Fitting a nanobody to a helical face of a DUF7344 protein

This site poses a problem of mixed chemistry: its helices set leucine, valine and alanine beside aspartate and arginine, so a binder must cover oily surface without stranding nearby charges. The target is a DUF7344 domain-containing protein from Halobacteria, and the binder is a nanobody. All structures here are computed, and every verdict on binding is a prediction from a modelled interface, not a measurement.

Target sequence: MTEFPITDNDGLVQSTCKTDEILRLLADASRRRVVVSLENVEKNRIHREQLAQRLALPHEDETISGWERALHYIHLPLLADTGLIEYDRQEGTIRHYHCERLSDVLAAVDPE

Starting nanobody: EVQLVESGGGLVQAGGSLRLSCVASGITISDRLMAWYRQPPGNERDWVATIFKDVTLYADSVKGRFTVSRDNAKNTLYLQMNSLEPEDTATYYCWDTDSRIWGQGTLVTVSS

This is the structural model for those sequences.
Amino acid sequence: MTEFPITDNDGLVQSTCKTDEILRLLADASRRRVVVSLENVEKNRIHREQLAQRLALPHEDETISGWERALHYIHLPLLADTGLIEYDRQEGTIRHYHCERLSDVLAAVDPE
Amino acid sequence: EVQLVESGGGLVQAGGSLRLSCVASGITISDRLMAWYRQPPGNERDWVATIFKDVTLYADSVKGRFTVSRDNAKNTLYLQMNSLEPEDTATYYCWDTDSRIWGQGTLVTVSS
């Protein structure tokens, strides 16, 4: 089994992903935080600025603007390339899709 | 029945090296998403390294010092640990994501 479905909230397959692609994507610790934060969004939609607000930790010297730049130029394009999200660069809106294999990979890089 | 058996732990001086082994039975490890974790005395279990096919990932604390690999003919996962530090002292565990089975652990003690 080399490809896994990426589905919307209704279970409709939008695309597929491979385990090794997910692993390479999740090698970056900051990007793991982005993915975890997206999975915690109640609806499957969020604006880039709102996501940056969830990610920024002031006691760690992180800023919302710094996160917004990192999301826009680095993390969101990479996530969109895999099909895990759709990212509207002009509106700043993000739609997050579901992949069971992503959860498996996150478990393999985080303790349970 | 899936079983994972770790070995190779022991007492080693700081700066030394050890190679841990995880022998698997009941599964064939060649296509498995597998990981090494460690639990320092009195602390939570921490992720160390993950392997899937030719892709490997490492926690920042061990990157450059530890290497995960496998020998498919022996159905064995390895963790080569170099330049060991006292902070590497822990019980090391092998993990198979698909079966969700832990091994029994092997204790590594690094003396200063």

Residues are numbered sequentially along each chain, not by an antibody scheme. Every replacement is made in the binder, on the running best, which is initially the starting design.

In CDR2, T50 hydrogen-bonds to the backbone of target A108 and F52 rests on target T19, D20 and L23, while T97 in CDR3 meets target D104. Are T50→H, F52→I and T97→S together likely to reinforce the interaction? No, they likely undermine it. No reliable pose emerges. Losing the aromatic ring may matter, but the three effects cannot be separated.

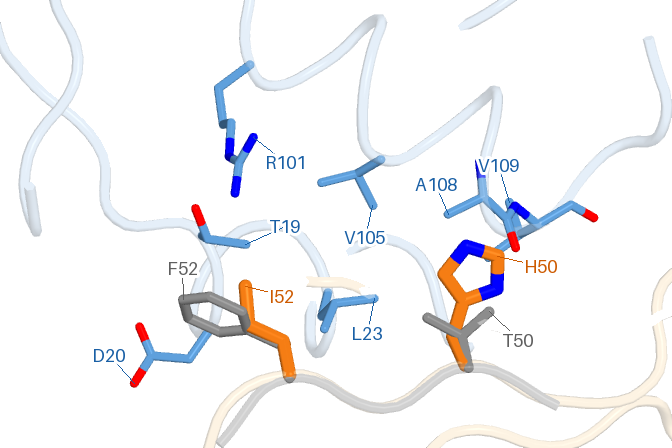
F52→I and T50→H overlaid on the earlier pose near target T19, D20, L23 and A108, with old side chains gray, new ones orange and target residues blue. Here and below, any dashes link polar atoms that lie close in one sampled model; the text goes by what most predictions agree on, which may be fewer bonds.

L33 in CDR1 touches target L23, V105 and A108. In CDR2, K53 has no steady partner and V55 lies against target D20, L23 and R24. Do L33→K, K53→D and V55→R reduce predicted binding? Yes, they reduce it. The placement becomes uncertain, plausibly because two charges replace side chains covering oily target L23.

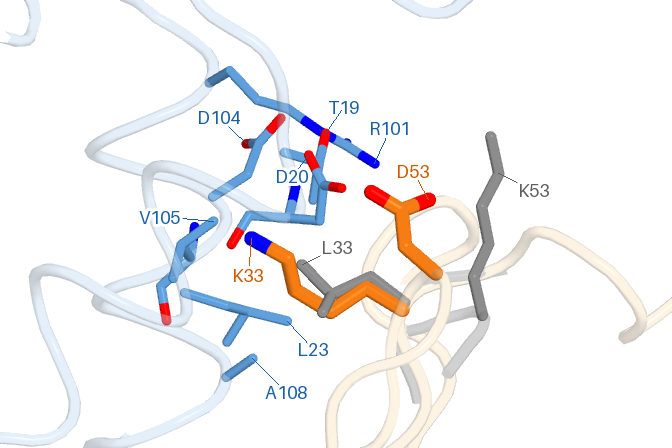
L33→K and K53→D overlaid on the earlier pose near target L23, V105 and A108.

L57 in CDR2 covers target L23, A27 and V109, T97 meets target D104, and D98 in CDR3 forms a salt bridge with target R101. Do L57→W, T97→V and D98→E make the modelled association less stable? Yes, it becomes less stable. No dependable pose is found; tryptophan may be too bulky here, though it is not tested alone.

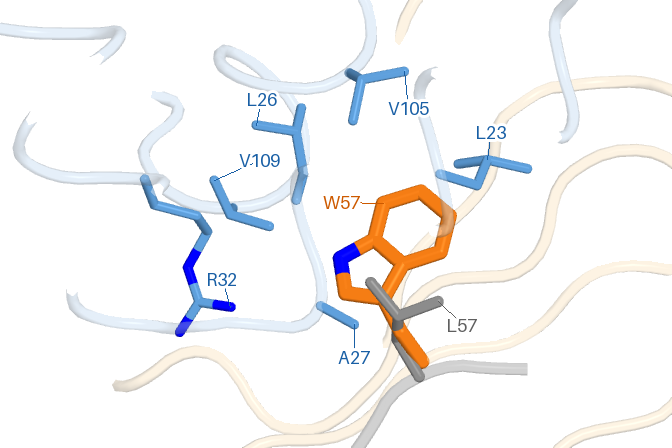
L57→W beside target L23, L26, A27 and V109.

The next round takes T50, F52 and L57, which touch target A108, L23 and their neighbours. Are T50→M, F52→L and L57→M likely to strengthen the interaction? No, they likely weaken it. The model cannot settle the complex, suggesting that oiliness alone does not substitute for the original shapes and hydrogen bond.

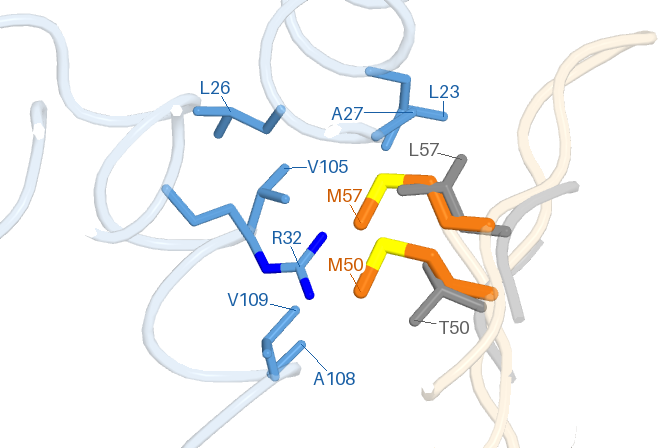
L57→M and T50→M near target L23, A27, A108 and V109.

D54 in CDR2 pairs with target R24, while V55 and L57 share target L23. Do D54→E, V55→I and L57→M lower predicted binding? Yes, they lower it. The pose is left in doubt. Each replacement keeps its chemical class, so altered reach or shape is the likelier cause.

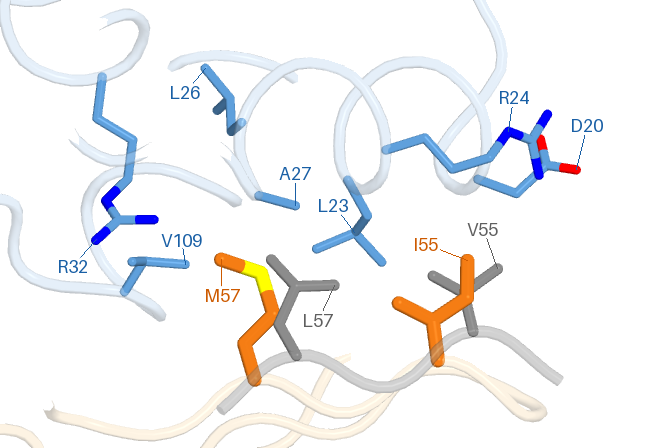
L57→M and V55→I near target D20, L23, R24 and A27.

Does D54→N alone, at the salt bridge to target R24, destabilize the modelled association? Yes, it becomes less stable. No convincing pose remains. Asparagine is close to aspartate in size but neutral, which points to the charge as important.

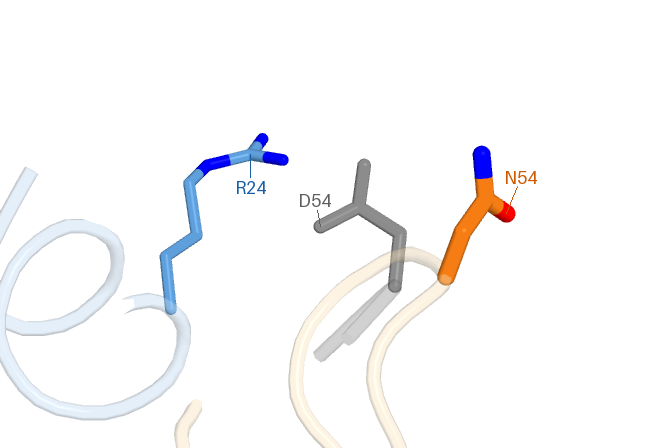
D54→N beside target R24.

L33 and V55 both touch target L23, while K53 has no regular contact. Is the interaction likely to be reinforced by L33→A, K53→P and V55→R? No, it is likely undermined. The binder finds no clear placement. Alanine covers less surface, proline constrains the loop and arginine approaches target R24, so any of them could contribute.

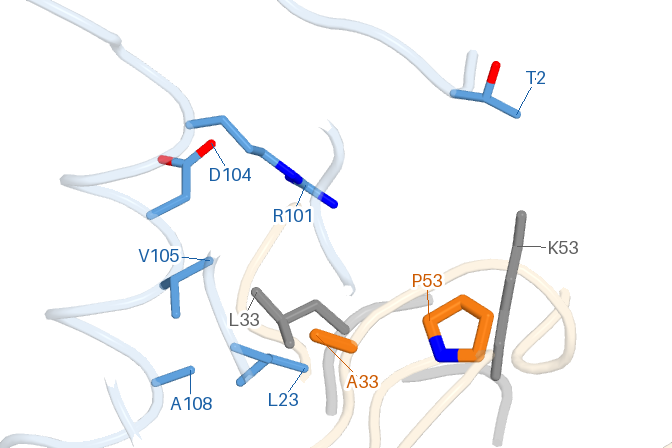
L33→A and K53→P overlaid on the earlier pose near target L23, V105 and A108.

V55 sits against target D20, L23 and R24, and T97 against target D104. Do V55→L and T97→R reduce predicted binding? Yes, they reduce it. Without a trustworthy pose the cause stays open, but offering arginine to the nearby aspartate is not enough in this pairing.

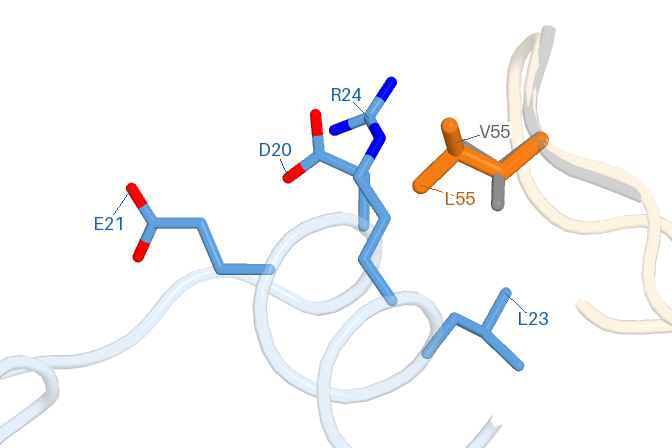
V55→L overlaid on the earlier pose near target D20, L23 and R24.

T56 in CDR2 makes no steady target contact. Does T56→F make the modelled association less stable? No, stability is about the same. The ring finds no partner either, although binder T50 now touches target L23. The replacement is not kept.

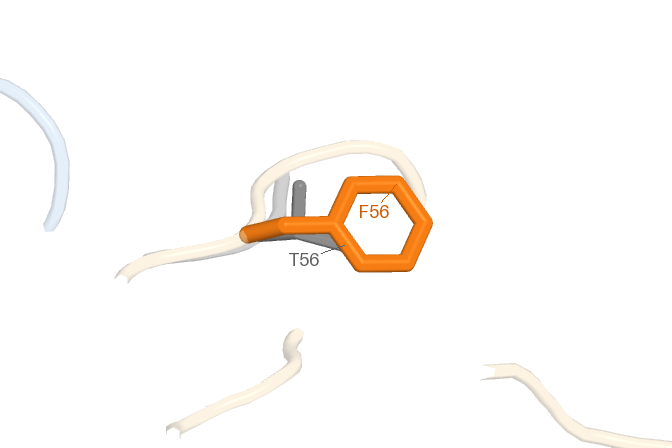
T56→F, with no target residue close enough to be drawn.

A35 in CDR1 only grazes target A108. Is A35→G likely to reinforce the interaction? No, it likely leaves it as is. That faint contact disappears, so the methyl group seems to contribute little. The running best keeps alanine.

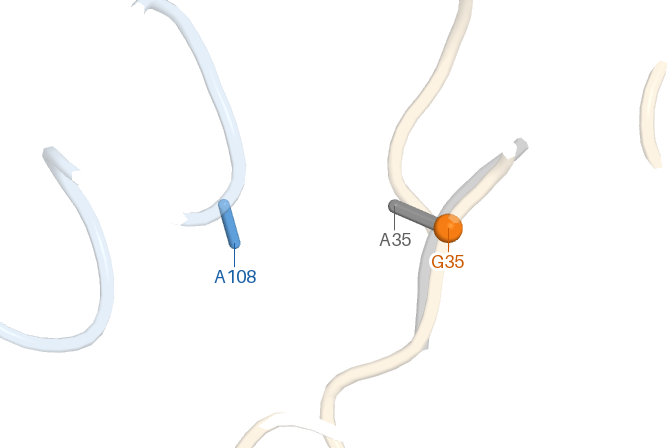
A35→G near target A108.

T97 touches target D104, and D98 bridges to target R101 while lying near the like charge of that same aspartate. Do T97→L and D98→E reduce predicted binding? No, binding holds about level. L97 still meets target D104, E98 has no steady contact, and binder W95 gains target A108. Added packing and relieved repulsion may offset the lost bridge. Neither replacement is kept.

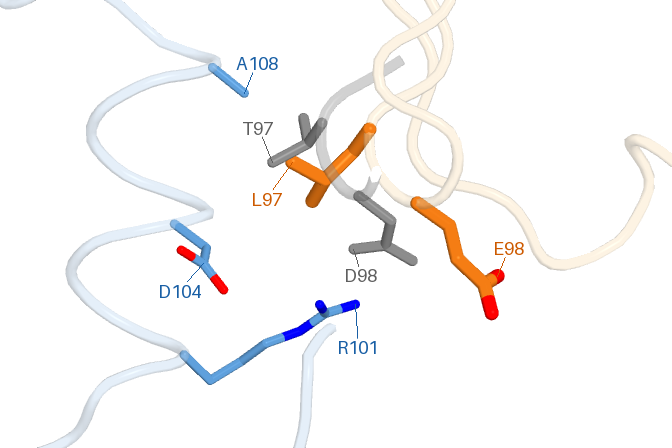
T97→L and D98→E near target R101, D104 and A108.

Does D54→K, which reverses the charge paired with target R24, make the modelled association less stable? Yes, it does. The pose becomes unreliable, as fits two positive groups facing each other.

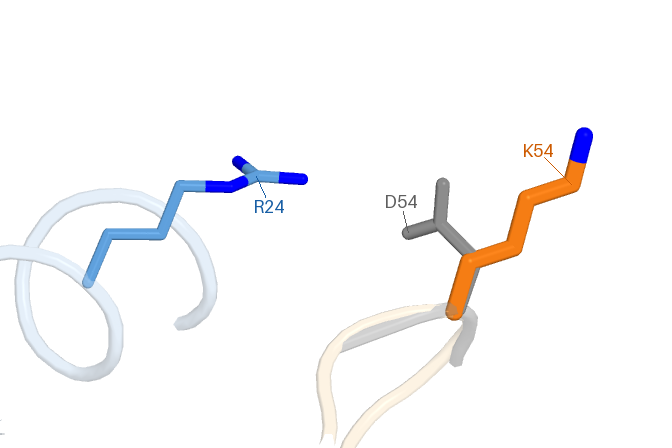
D54→K overlaid on the earlier pose beside target R24.

K53 lacks a steady partner, V55 touches target D20, L23 and R24, and R100 in CDR3 brushes target D104. Are K53→Y, V55→I and R100→K likely to reinforce the interaction? Yes, they likely do. Y53 and binder F52 both reach target M1, I55 keeps valine's partners, and K100 forms a salt bridge with target D104. Wider coverage and the new charge pair may both help. All three are carried forward.

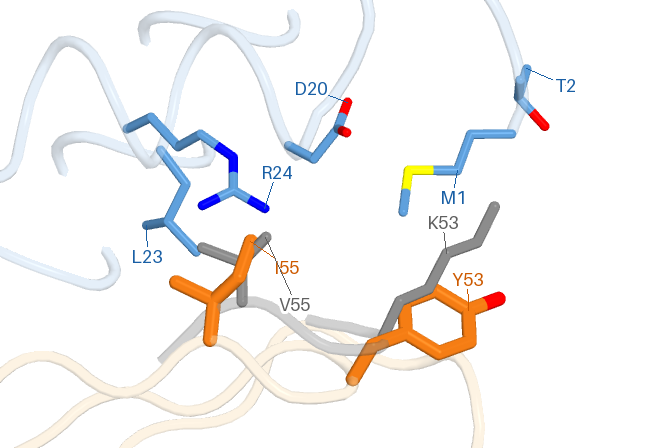
V55→I and K53→Y near target M1, D20, L23 and R24.

L33 covers target L23, V105 and A108, while T97 meets just target D104. Do L33→I and T97→F reduce predicted binding? No, they increase it greatly. I33 now lies on target T19 and L23, and F97 spans target D104, V105 and A108, apparently taking over surface that leucine covered. Binder L57 gains target L26. In the framework, Y37 shifts its backbone hydrogen bond from target A107 to A108 and leaves target P111, while W47 loses its bond to target A108. Both replacements join the running best.

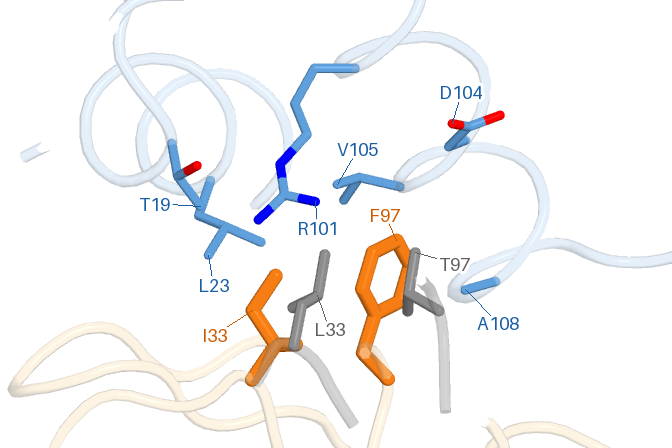
L33→I and T97→F near target T19, L23, D104, V105 and A108.

Does F97→S, at the ring spanning target D104, V105 and A108, destabilize the modelled association? Yes, it becomes far less stable. No credible pose survives. This single replacement shows how much the design relies on F97, probably because small, polar serine cannot cover the same surface.

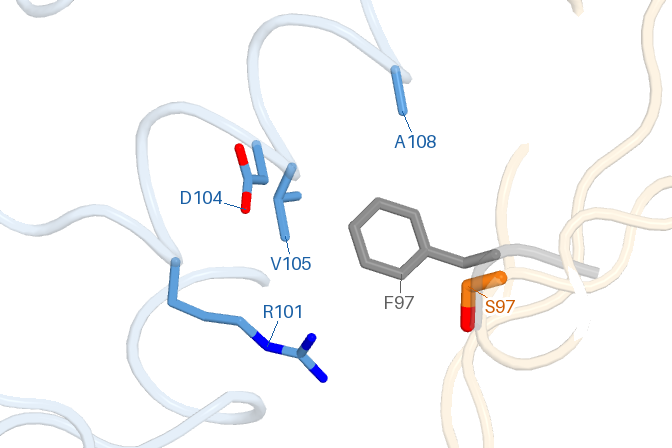
F97→S overlaid on the earlier pose near target D104, V105 and A108.

In the running best, T56 skims target A27. Is T56→F likely to reinforce the interaction in this setting? Yes, it likely does. F56 still only skims that alanine, while binder F97 gains target R101. The ring's own contacts do not explain the gain, so the effect may be indirect. Neutral earlier, the replacement is now kept.

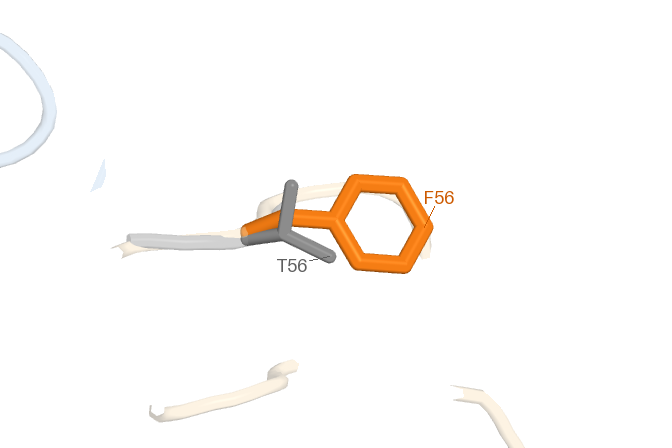
T56→F, shown without target residues because none is near enough.

I33 touches target T19 and L23, and F52 covers both along with target M1 and D20. Do I33→L and F52→V reduce predicted binding? Yes, sharply. The model offers no firm pose. Leucine served at 33 in earlier designs, so suspicion falls on the lost ring, though neither change is isolated.

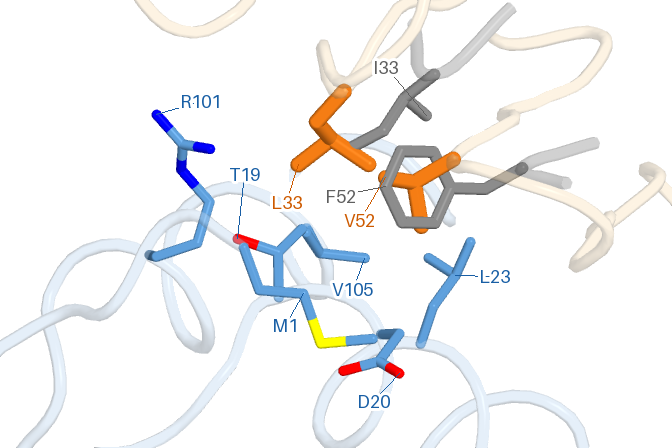
F52→V and I33→L near target M1, T19, D20 and L23.

I33 and I55 flank target L23, and F97 lies across target R101, D104, V105 and A108. Do I33→A, I55→V and F97→Y make the modelled association less stable? Yes, far less stable. The placement is again uncertain. Two side chains shrink and the ring gains a hydroxyl, so thinner packing or a buried polar group could be responsible.

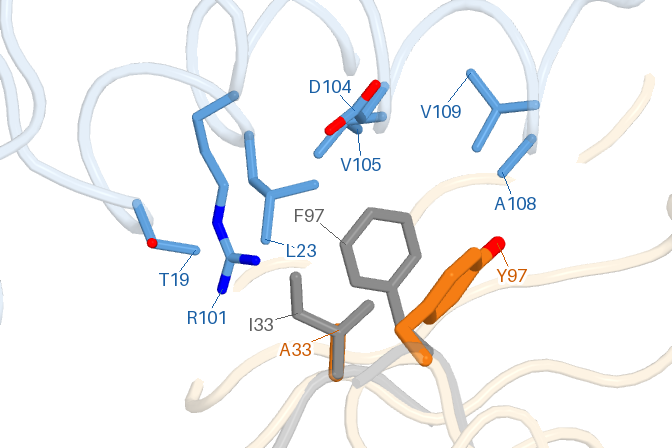
F97→Y and I33→A overlaid on the earlier pose near target L23, D104, V105 and A108.

T50 now makes only a glancing contact with target V109. Is T50→V likely to reinforce the interaction? No, it likely undermines it. Valine keeps that light touch, and binder W47 gains a hydrogen bond to the backbone of target V109. These contacts do not explain the decline, and threonine stays.

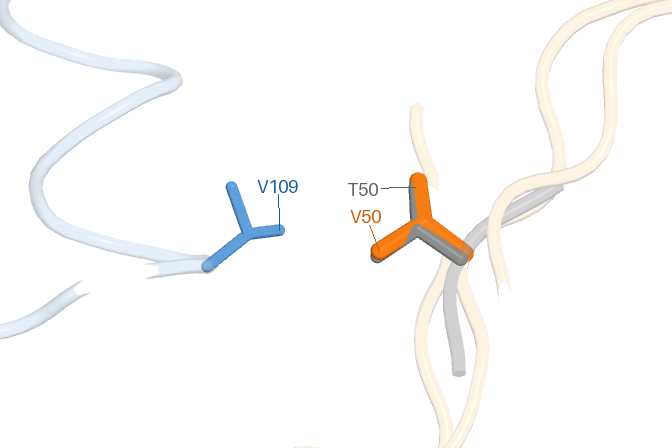
T50→V beside target V109.

The best design overall carries L33→I, K53→Y, V55→I, T56→F, T97→F and R100→K. It has a confidently modelled interface and is predicted to bind far better than the start.

Final nanobody: EVQLVESGGGLVQAGGSLRLSCVASGITISDRIMAWYRQPPGNERDWVATIFYDIFLYADSVKGRFTVSRDNAKNTLYLQMNSLEPEDTATYYCWDFDSKIWGQGTLVTVSS

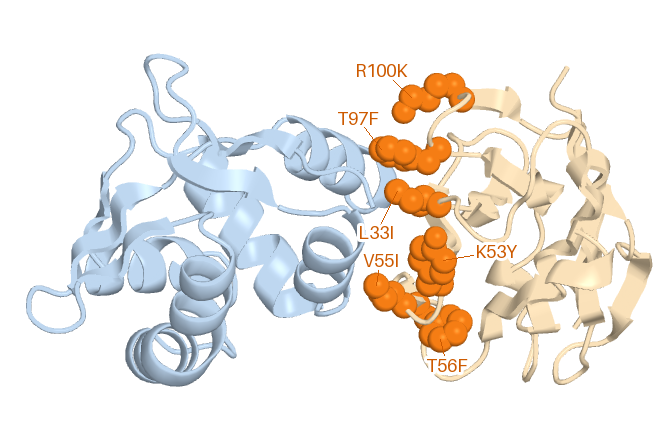
The whole final complex, with the target pale blue, the binder pale orange and side chains that differ from the start as orange spheres.

For this target, the predictions favor close nonpolar packing with charge pairs at its edges. Binder I33, F52, I55 and L57 surround target L23, and F97 covers target V105 and A108 while reaching R101 and D104. Y53 extends the contact to target M1, and F56 helps only in the later setting. Binder Y37, W47 and W95, never varied here, meet the target around A108 and V109. Aspartate at binder 54 is favored opposite target R24, whereas the bridge from D98 to target R101 looks more negotiable, and the K100 bridge is not among the final design's main contacts.

The clearest things to avoid, by these predictions, are neutralizing or reversing D54, shrinking F97 to serine and exchanging T50 for valine. Charges at binder 33 or 55, loss of the ring at 52 and substitutes for L57 also fare poorly, though only as parts of combined replacements.